# Supplementary Note: Sequential Substitutions in an Antibody Fv Against a DUF1918 Domain-Containing Protein

The target was a DUF1918 domain-containing protein from Streptomyces, and the binder was an antibody Fv with a heavy and a light variable domain.

Target sequence: MSIEIGTRVRFTRGHSRAGQVGIVDDVDAFDDNSPYRVVDDEGEFLGWTGDVEPVTSASSDQHREALVTRAKELLAGTPHTVADIIAMANFLAGGDA

Starting Fv, heavy and light chains: VH: EVQLQQPGPVLVKPGASVRMSCKASGYTFTDHFMNWVKQSHGKSLEWIGIIDPEDGNFKYNQKFKGKATLTVDTSSSTAYMELNSLTSEDSAVYYCTREYSGYGGTASFDYWGQGTSVTVSS VL: DVVLTQTPLSLPVNIGDQASISCKSTKSLVSLNRKNRLDWYLQKPGQSPQLLIYLASNRYSGVPDRFSGSGSGTDFTLKISRVEAEDLGVYYCFQDLRGYTFGSGTKLEIK

Predicted complex (target, then binder):
């Protein structure tokens, strides 16, 4: 199973960096031992390894839920539809605080 | 002062193996990745592979997979490379070089050994 | 595979001249965090390579300010504003964004 460039990953058990999070910034699919190059958020090289797994996006889901909640609050007291809530949430996600 | 000490020239027969050392001093050996580079006479530089002295994890250039073997001995702060099944195409200078740990995820090589010249006779 | 092509292959100069060396990459060297992953090395006669420039434009510690790197993406340049005798040797560019690849080399020599 190949992990793509740009994927946020966590080092798995057995690695010296186990539990640390990084980003895959290069892939060598022909290397059975160390196919993934991993860097931190500052771009610091963390190593080549095969001992990583994708990070599930629980915080991304929480962020989307927060945007929907805020959209509902902003539209409260006015007639609106679910589509209006989604449009407002998308507006908020577009960078206008 | 950071130093990477490599042995002097070696002359070997075709088909043989050679194991060369790279003894590090002046820094914490396990804090920096160690890389190996080949320079054939009059030709450009080729990256061979990288080893993490912290845990022994490695990656080879696919061209050198099966040809080169990288290991470390942390108790002596020494990296090793073994080349097997030598041919005249393996005649070259082989450098060990330390990866600069710093900014932006670069694999910049800030200190180099003086190189080991390997000559595969005839 | 990324190929780095340097021009010229040989650059004869007089002491005091400006020198300019080109490195062209077959693929963009811009990382996910928007840095150009290109280094320059000098190998003086009979010596190991030494780091001059990292991330396209940053001088390594102790490198004189007559050396400057520039460029982005696929096109990079190393300039030496006033060549000194100690600058003679072979210059290599190097990339680490997709695998690890050295350029073909440019020999800076007296003419």
């Amino acid at each position: 199973m190949s992990i793509e460039i740009g994927t946020r990953v966590r080092f798995t058990r057995g690695h010296s960096r186990a539990g640390q999070v990084g980003i895959v910034d290069d892939v060598d699919a022909f290397d059975d031992n160390s196919p993934y190059r991993v860097v931190d958020d500052e771009g610091e090289f963390l190593g080549w390894t095969g001992d990583v797994e994708p990070v599930t996006s629980a915080s991304s889901d929480q962020h989307r839920e927060a945007l929907v909640t805020r959209a509902k609050e902003l539209l409260a007291g006015t007639p609106h539809t679910v589509a209006d809530i989604i449009a407002m949430a998308n507006f908020l996600a577009g960078g206008d605080a | 002062e950071v130093q990477l000490q490599q042995p002097g020239p070696v002359l070997v027969k075709p088909g043989a193996s050679v194991r060369m050392s790279c003894k590090a001093s002046g820094y914490t050996f396990t804090d920096h990745f160690m890389n190996w580079v080949k320079q054939s006479h009059g030709k450009s530089l080729e990256w061979i592979g990288i080893i993490d002295p912290e845990d022994g994890n490695f990656k080879y250039n696919q061209k050198f997979k099966g040809k080169a073997t990288l290991t470390v001995d942390t108790s002596s702060s020494t990296a090793y490379m073994e080349l097997n099944s030598l041919t005249s195409e393996d005649s070259a200078v082989y450098y060990c070089t330390r990866e600069y740990s710093g900014y932006g995820g670069t694999a910049s090589f800030d200190y180099w050994g003086q190189g080991t010249s390997v000559t595969v006779s005839s | 595979d990324v190929v780095l092509t340097q021009t010229p292959l040989s650059l004869p100069v007089n002491i005091g001249d400006q020198a300019s060396i080109s490195c062209k990459s077959t693929k963009s060297l811009v990382s996910l965090n928007r840095k150009n992953r290109l280094d320059w090395y000098l190998q003086k006669p009979g010596q190991s390579p030494q780091l001059l420039i990292y991330l396209a434009s940053n001088r390594y510690s102790g490198v004189p300010d007559r050396f400057s790197g520039s460029g982005s993406g696929t096109d990079f340049t190393l300039k030496i504003s006033r060549v000194e005798a100690e600058d003679l040797g072979v210059y290599y560019c190097f990339q680490d964004l997709r695998g690890y690849t050295f350029g073909s080399g440019t020999k800076l020599e007296i003419k």

All structures and binding outcomes described here were computed by a structure prediction model; none was measured in an assay. Residues are numbered sequentially along each chain, not by an antibody numbering scheme.

## 1. Heavy S101T

The first round made the substitution S101T in the heavy chain. S101 sat in CDR-H3, where it made only slight contact with target E44.

Had S101T been adopted, the target was predicted to be held about equally tightly, so the starting design remained the running best. T101 gained a hydrogen bond to target E44. Elsewhere, light D96 lost its backbone hydrogen bond to target R37, and light Y100 no longer packed against target W48. The new polar contact was probably offset by these losses.

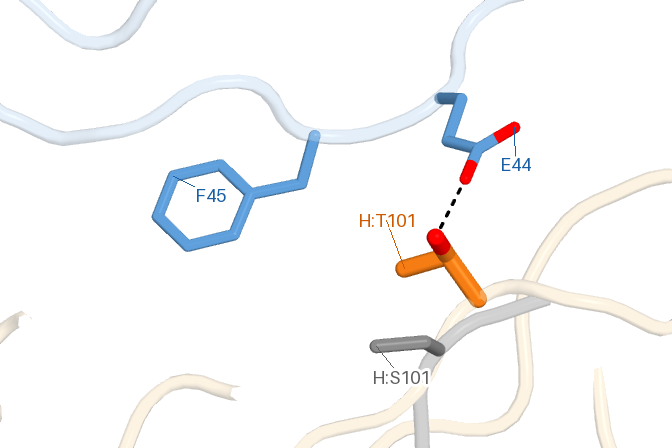
Close-up of heavy S101T near target E44 and F45, with the old side chain in gray, the new one in orange and the target's residues in blue. These views use one predicted model apiece and draw its polar contacts as dashes; only those that persist from model to model count as bonds in the text.

## 2. Heavy F33I + heavy G104M

This round joined two heavy-chain substitutions, F33I in CDR-H1 and G104M in CDR-H3. F33 packed against target F45, L46 and G47. G104 lay lightly against target E42, G43 and E44.

The predicted consequence of F33I + G104M for complex formation with the target was a large loss, and the running best was unchanged. The model gave no reliable placement for the pair, so no new contacts can be described. Isoleucine lacks the aromatic ring that F33 offered to target F45, which may have contributed, but the round could not separate that change from G104M.

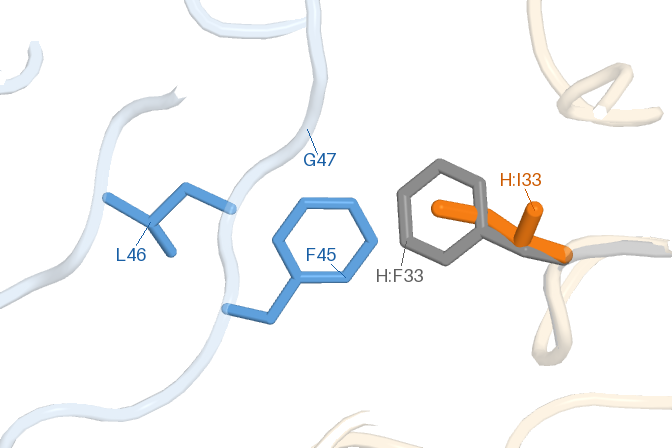
Close-up of heavy F33I, laid onto the earlier design's pose, near target F45, L46 and G47.

## 3. Heavy F58L + light Y100M

Here F58L in CDR-H2 of the heavy chain was combined with Y100M in CDR-L3 of the light chain. F58 packed against target N33 and made backbone hydrogen bonds to target N33 and S34. Light Y100 both packed against target W48 and hydrogen-bonded to it.

For F58L + Y100M, the predicted outcome was a large loss of affinity, and neither substitution was carried forward. The complex could not be placed with confidence. Both replacements removed an aromatic ring from the interface, a plausible cause of the loss, though the share belonging to each position remained unknown.

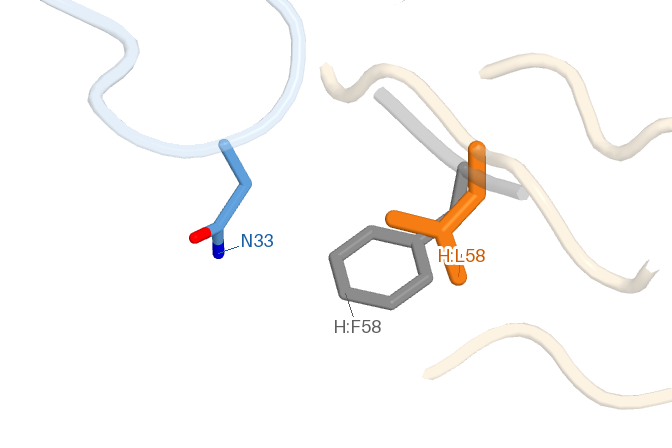
Close-up of heavy F58L near target N33.

## 4. Light L97S + light Y100F

Two CDR-L3 substitutions in the light chain were examined together, L97S and Y100F. L97 made a backbone hydrogen bond to target R37. Y100 was still in its original role, packing against target W48 and hydrogen-bonding to it.

The predicted call on L97S + Y100F was that binding would be greatly reduced, and the running best stayed as it was. Again the model reached no dependable pose. Phenylalanine keeps the ring of tyrosine but lacks its hydroxyl, so the hydrogen bond to W48 may have been missed; L97S could equally have played a part.

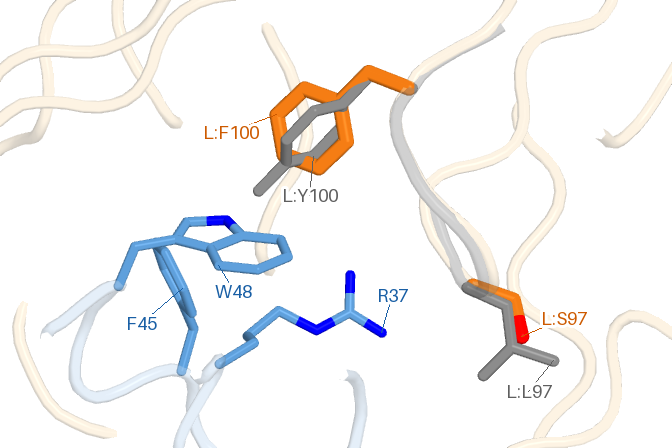
Close-up of light Y100F and light L97S, laid onto the earlier design's pose, near target R37, F45 and W48.

## 5. Heavy N57E + heavy Y103P

This round paired N57E in CDR-H2 with Y103P in CDR-H3, both in the heavy chain. N57 hydrogen-bonded to target H15, while Y103 only grazed target E44.

In the N57E + Y103P variant, the bond with the target was predicted to be stronger than in the running best. Both substitutions were carried forward. E57 kept the hydrogen bond to target H15, added one to target T49 and packed against T49, despite lying near the like-charged target D51. P103 still touched E44 only slightly, and heavy I50 gained packing against target W48. The longer side chain of glutamate probably helped it reach T49, but the two substitutions were not tested apart.

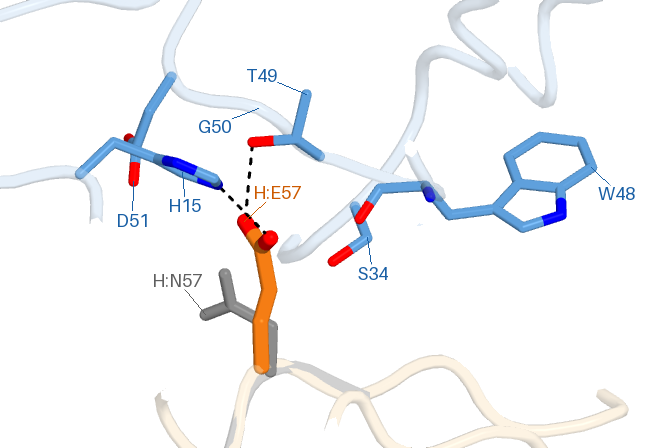
Close-up of heavy N57E near target H15, S34, W48, T49, G50 and D51.

## 6. Light L97I

The light chain returned to CDR-L3 position 97, this time with L97I alone. In the new running best, L97 made only slight contact with target D25 and D26.

Under L97I, the predicted interface became neither clearly stronger nor clearly weaker, and L97 was retained. I97 made the same slight contacts with D25 and D26. Leucine and isoleucine are hydrophobic and equal in size, which would fit the lack of change.

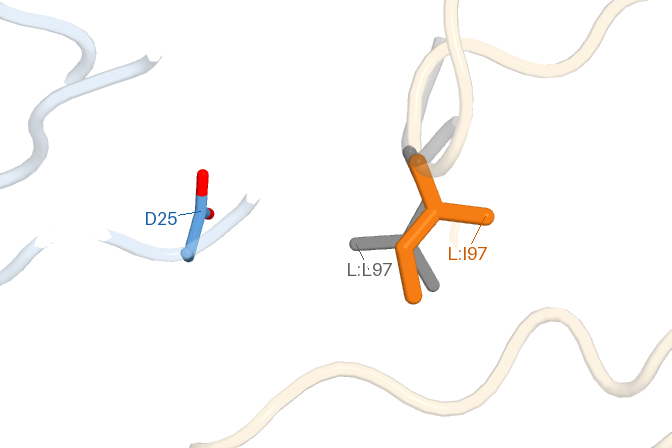
Close-up of light L97I near target D25.

## 7. Heavy E99I + light Y100E

This round combined E99I in CDR-H3 of the heavy chain with Y100E in CDR-L3 of the light chain. Heavy E99 packed against target F45, and light Y100 still packed against and hydrogen-bonded to target W48.

Had E99I + Y100E been adopted, the target was predicted to be held more weakly, so the running best did not change. I99 had no lasting contact with the target. E100 preserved the hydrogen bond to W48 but not the packing, and heavy I50 also lost its packing against W48. Glutamate has no aromatic ring to set against the tryptophan, a likely part of the loss, although E99I was not separated from it.

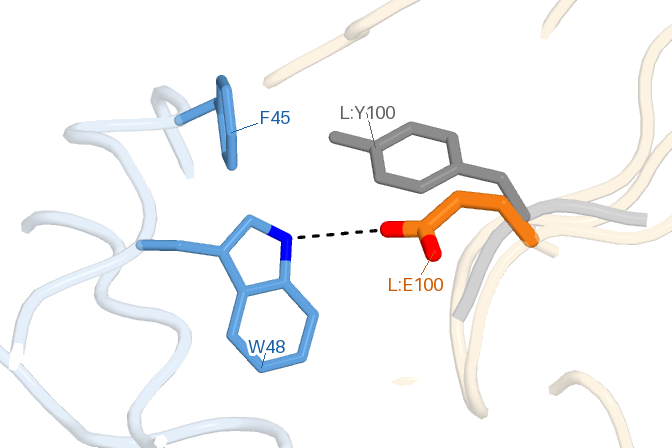
Close-up of light Y100E near target F45 and W48.

## 8. Heavy S108A + light L32I

Here S108A in CDR-H3 of the heavy chain was joined with L32I in CDR-L1 of the light chain. S108 had no lasting contact with the target. L32 packed against target I5 and D25.

The predicted consequence of S108A + L32I for complex formation with the target was a gain, and both substitutions entered the running best. A108 remained without lasting contact. I32 gave up I5 but kept packing against D25 and added a backbone hydrogen bond to it. Heavy G104 gained a backbone-to-backbone hydrogen bond with target E42, and light L97 packed against target R37. Against this, heavy I50 lost its packing on W48, and light D96 lost a salt bridge with R37. These mixed changes do not clearly explain the gain, nor do they show which substitution produced it.

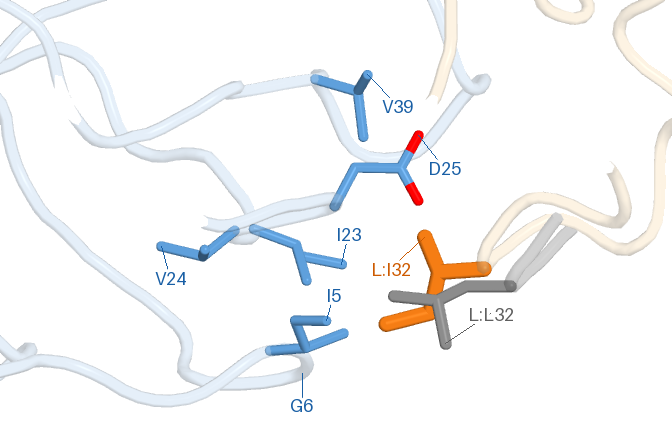
Close-up of light L32I near target I5, G6, I23, V24, D25 and V39.

## 9. Heavy F58I + light R37Q

This round placed F58I in CDR-H2 of the heavy chain alongside R37Q in CDR-L1 of the light chain. F58 packed against target N33 and made backbone hydrogen bonds to N33 and S34. Light R37 packed against target R37, even though the two carry like charges.

For F58I + R37Q, the predicted outcome was a large loss of affinity, and the running best was kept. No trustworthy pose emerged. Isoleucine, like the leucine tried earlier at position 58, lacks an aromatic ring, which may have mattered; the contribution of R37Q could not be told apart.

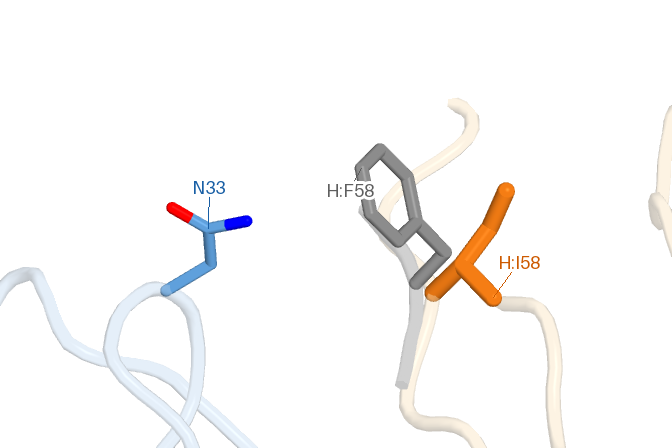
Close-up of heavy F58I near target N33.

## 10. Light R98H

The single substitution R98H changed CDR-L3 of the light chain. R98 packed against target D26 and formed a salt bridge with it.

The predicted call on R98H was that it would enhance binding, and it was carried forward. H98 still packed against D26 and hydrogen-bonded to it. In the heavy chain, D55 gained a hydrogen bond to the backbone of target S16, K59 packed against target S34, and S101 hydrogen-bonded to the backbone of target F45. Light L97 lost its packing against target R37. Histidine could keep a polar contact with the acidic D26, and the additional heavy-chain contacts may account for the improvement.

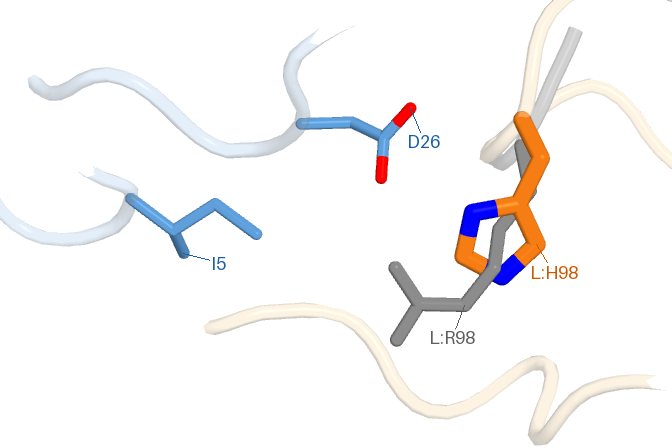
Close-up of light R98H near target I5 and D26.

## 11. Heavy F58T

Heavy position 58 in CDR-H2 was changed on its own, by F58T. As before, F58 packed against target N33 and made backbone hydrogen bonds to N33 and S34.

In the F58T variant, the bond with the target was predicted to be far weaker than in the running best, which therefore kept F58. The model could not settle on a pose. With no other substitution present, the loss belonged to this position. Threonine is much smaller than phenylalanine and has no ring, so it probably could not replace the packing against N33.

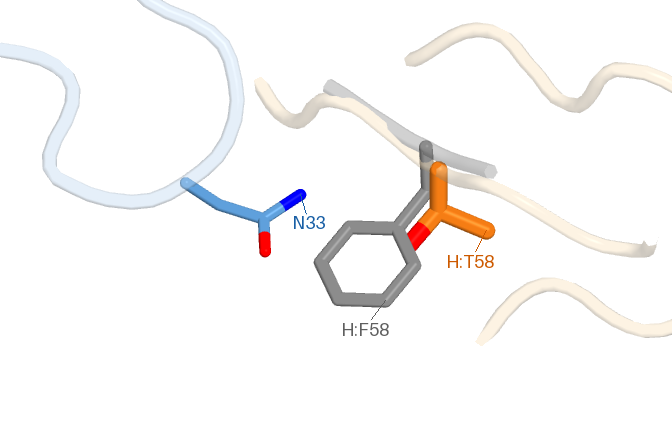
Close-up of heavy F58T, laid onto the earlier design's pose, near target N33.

## 12. Light R37H

R37H altered CDR-L1 of the light chain by itself. Light R37 packed against target R37, a contact between like charges.

Under R37H, the interface with the target was predicted to become weaker, and R37 stayed in the running best. H37 only brushed target R37. Heavy G105 gained a backbone hydrogen bond to target R37, heavy A107 packed against target F45, and light L97 packed against target R37. However, heavy S101 lost both its contacts with F45, and light I32 lost its backbone hydrogen bond to target D25. Histidine's shorter side chain probably could not maintain the packing of arginine.

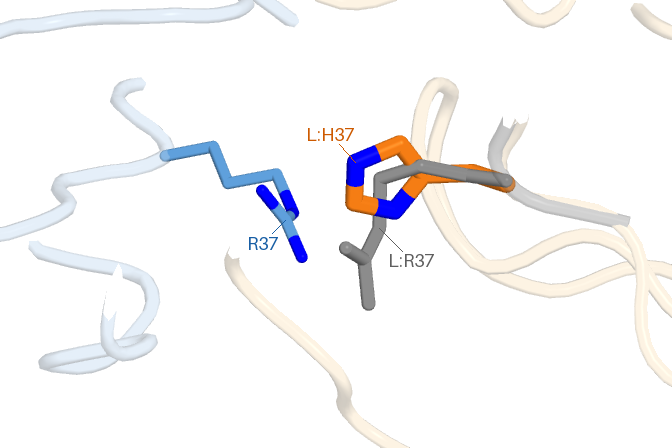
Close-up of light R37H near target R37.

## 13. Heavy T106V

The substitution T106V lay in CDR-H3 of the heavy chain. T106 had no lasting contact with the target.

Had T106V been adopted, the target was predicted to be held about equally tightly, and the running best was left alone. V106 likewise made no lasting contact, although neighboring heavy G105 lost its backbone-to-backbone hydrogen bond with target G43. The absence of direct contact at position 106 probably explains why the change mattered little.

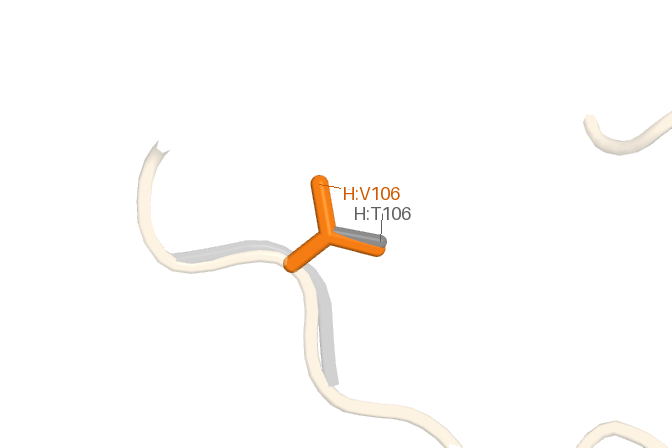
Close-up of heavy T106V, with no target residue close enough to be drawn.

## 14. Heavy G102M

G102M was another single substitution in CDR-H3 of the heavy chain. G102 made only slight contact with target E44.

The predicted consequence of G102M for complex formation with the target was a large loss, and the glycine was retained. No convincing pose was obtained. Methionine adds a long side chain where glycine has none, so crowding is a likely explanation.

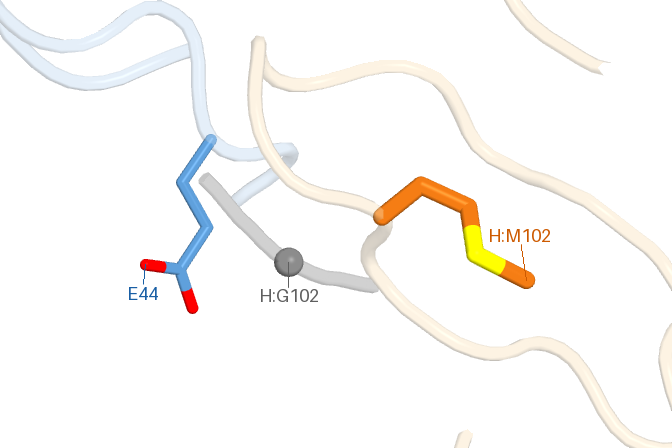
Close-up of heavy G102M near target E44.

## 15. Heavy F58T + heavy S101T

This round combined F58T in CDR-H2 with S101T in CDR-H3, both in the heavy chain. F58 held its usual contacts with target N33 and S34. S101 packed against target F45 and hydrogen-bonded to its backbone.

For F58T + S101T, the predicted outcome was a large loss of affinity, and the running best stood. T58 kept a backbone hydrogen bond to S34 but lost its contacts with N33. T101 still packed against F45 without the hydrogen bond. Heavy K65 lost a salt bridge with target D32, and heavy G105 lost its backbone-to-backbone hydrogen bond with G43. The missing bulk of phenylalanine at position 58 was again a likely cause.

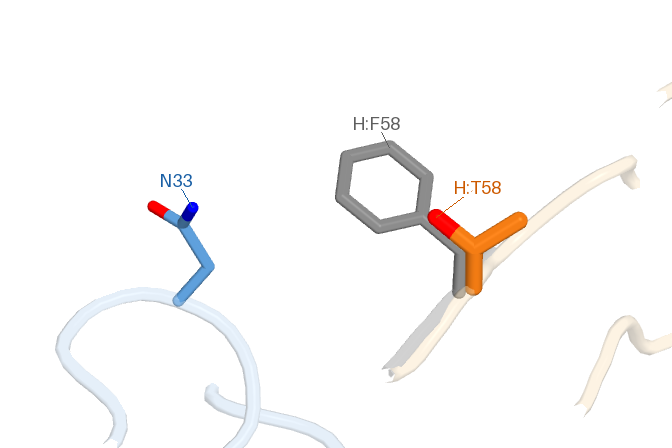
Close-up of heavy F58T near target N33.

## Overall best design

The overall best was the running best established in round 10. It carried heavy N57E, Y103P and S108A with light L32I and R98H, and was predicted to bind far better than the starting design.

Best Fv, heavy and light chains: VH: EVQLQQPGPVLVKPGASVRMSCKASGYTFTDHFMNWVKQSHGKSLEWIGIIDPEDGEFKYNQKFKGKATLTVDTSSSTAYMELNSLTSEDSAVYYCTREYSGPGGTAAFDYWGQGTSVTVSS VL: DVVLTQTPLSLPVNIGDQASISCKSTKSLVSINRKNRLDWYLQKPGQSPQLLIYLASNRYSGVPDRFSGSGSGTDFTLKISRVEAEDLGVYYCFQDLHGYTFGSGTKLEIK

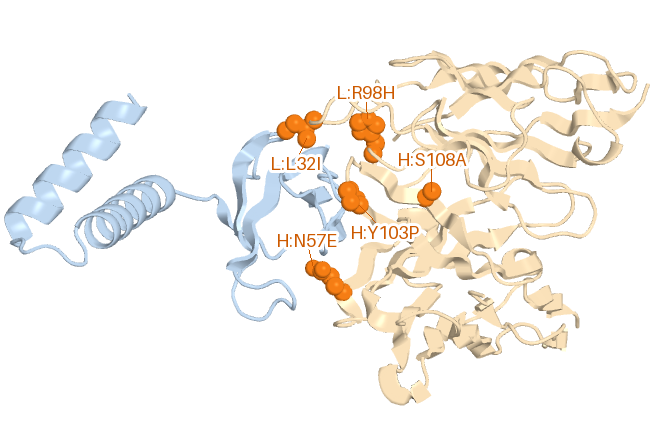
The whole final complex, with the target in pale blue, the binder in pale orange and the side chains that differ from the start as orange spheres.

## What this target wants from a binder

The predictions most clearly favor phenylalanine at heavy position 58, against target N33. Leucine, isoleucine and threonine all brought large losses, and threonine did so alone. At light position 100 they favor tyrosine, which offers target W48 both a ring and a hydrogen bond. Methionine, phenylalanine and glutamate each accompanied a loss there, though always beside another substitution. Heavy F33 should probably remain aromatic against target F45, but its only test also included G104M.

The target's acidic residues suit polar or positively charged partners. Histidine at light position 98 was favored over arginine beside D26, and heavy K59 and K65 formed salt bridges with D28, D31 and D32, although neither lysine was varied. Glutamate at heavy position 57 is favored for reaching H15 and T49, with the caution that it arrived together with Y103P. Isoleucine at light position 32 carries a similar doubt, having arrived with S108A.

Arginine is favored at light position 37 despite the like charge of target R37: histidine alone weakened the predicted interface. In CDR-H3, a bulky side chain at heavy G102 is best avoided, and G104 deserves the same caution on less certain evidence. Exchanges between similar residues, such as L97I in the light chain, or at positions without lasting contact, such as heavy T106, are expected to change little.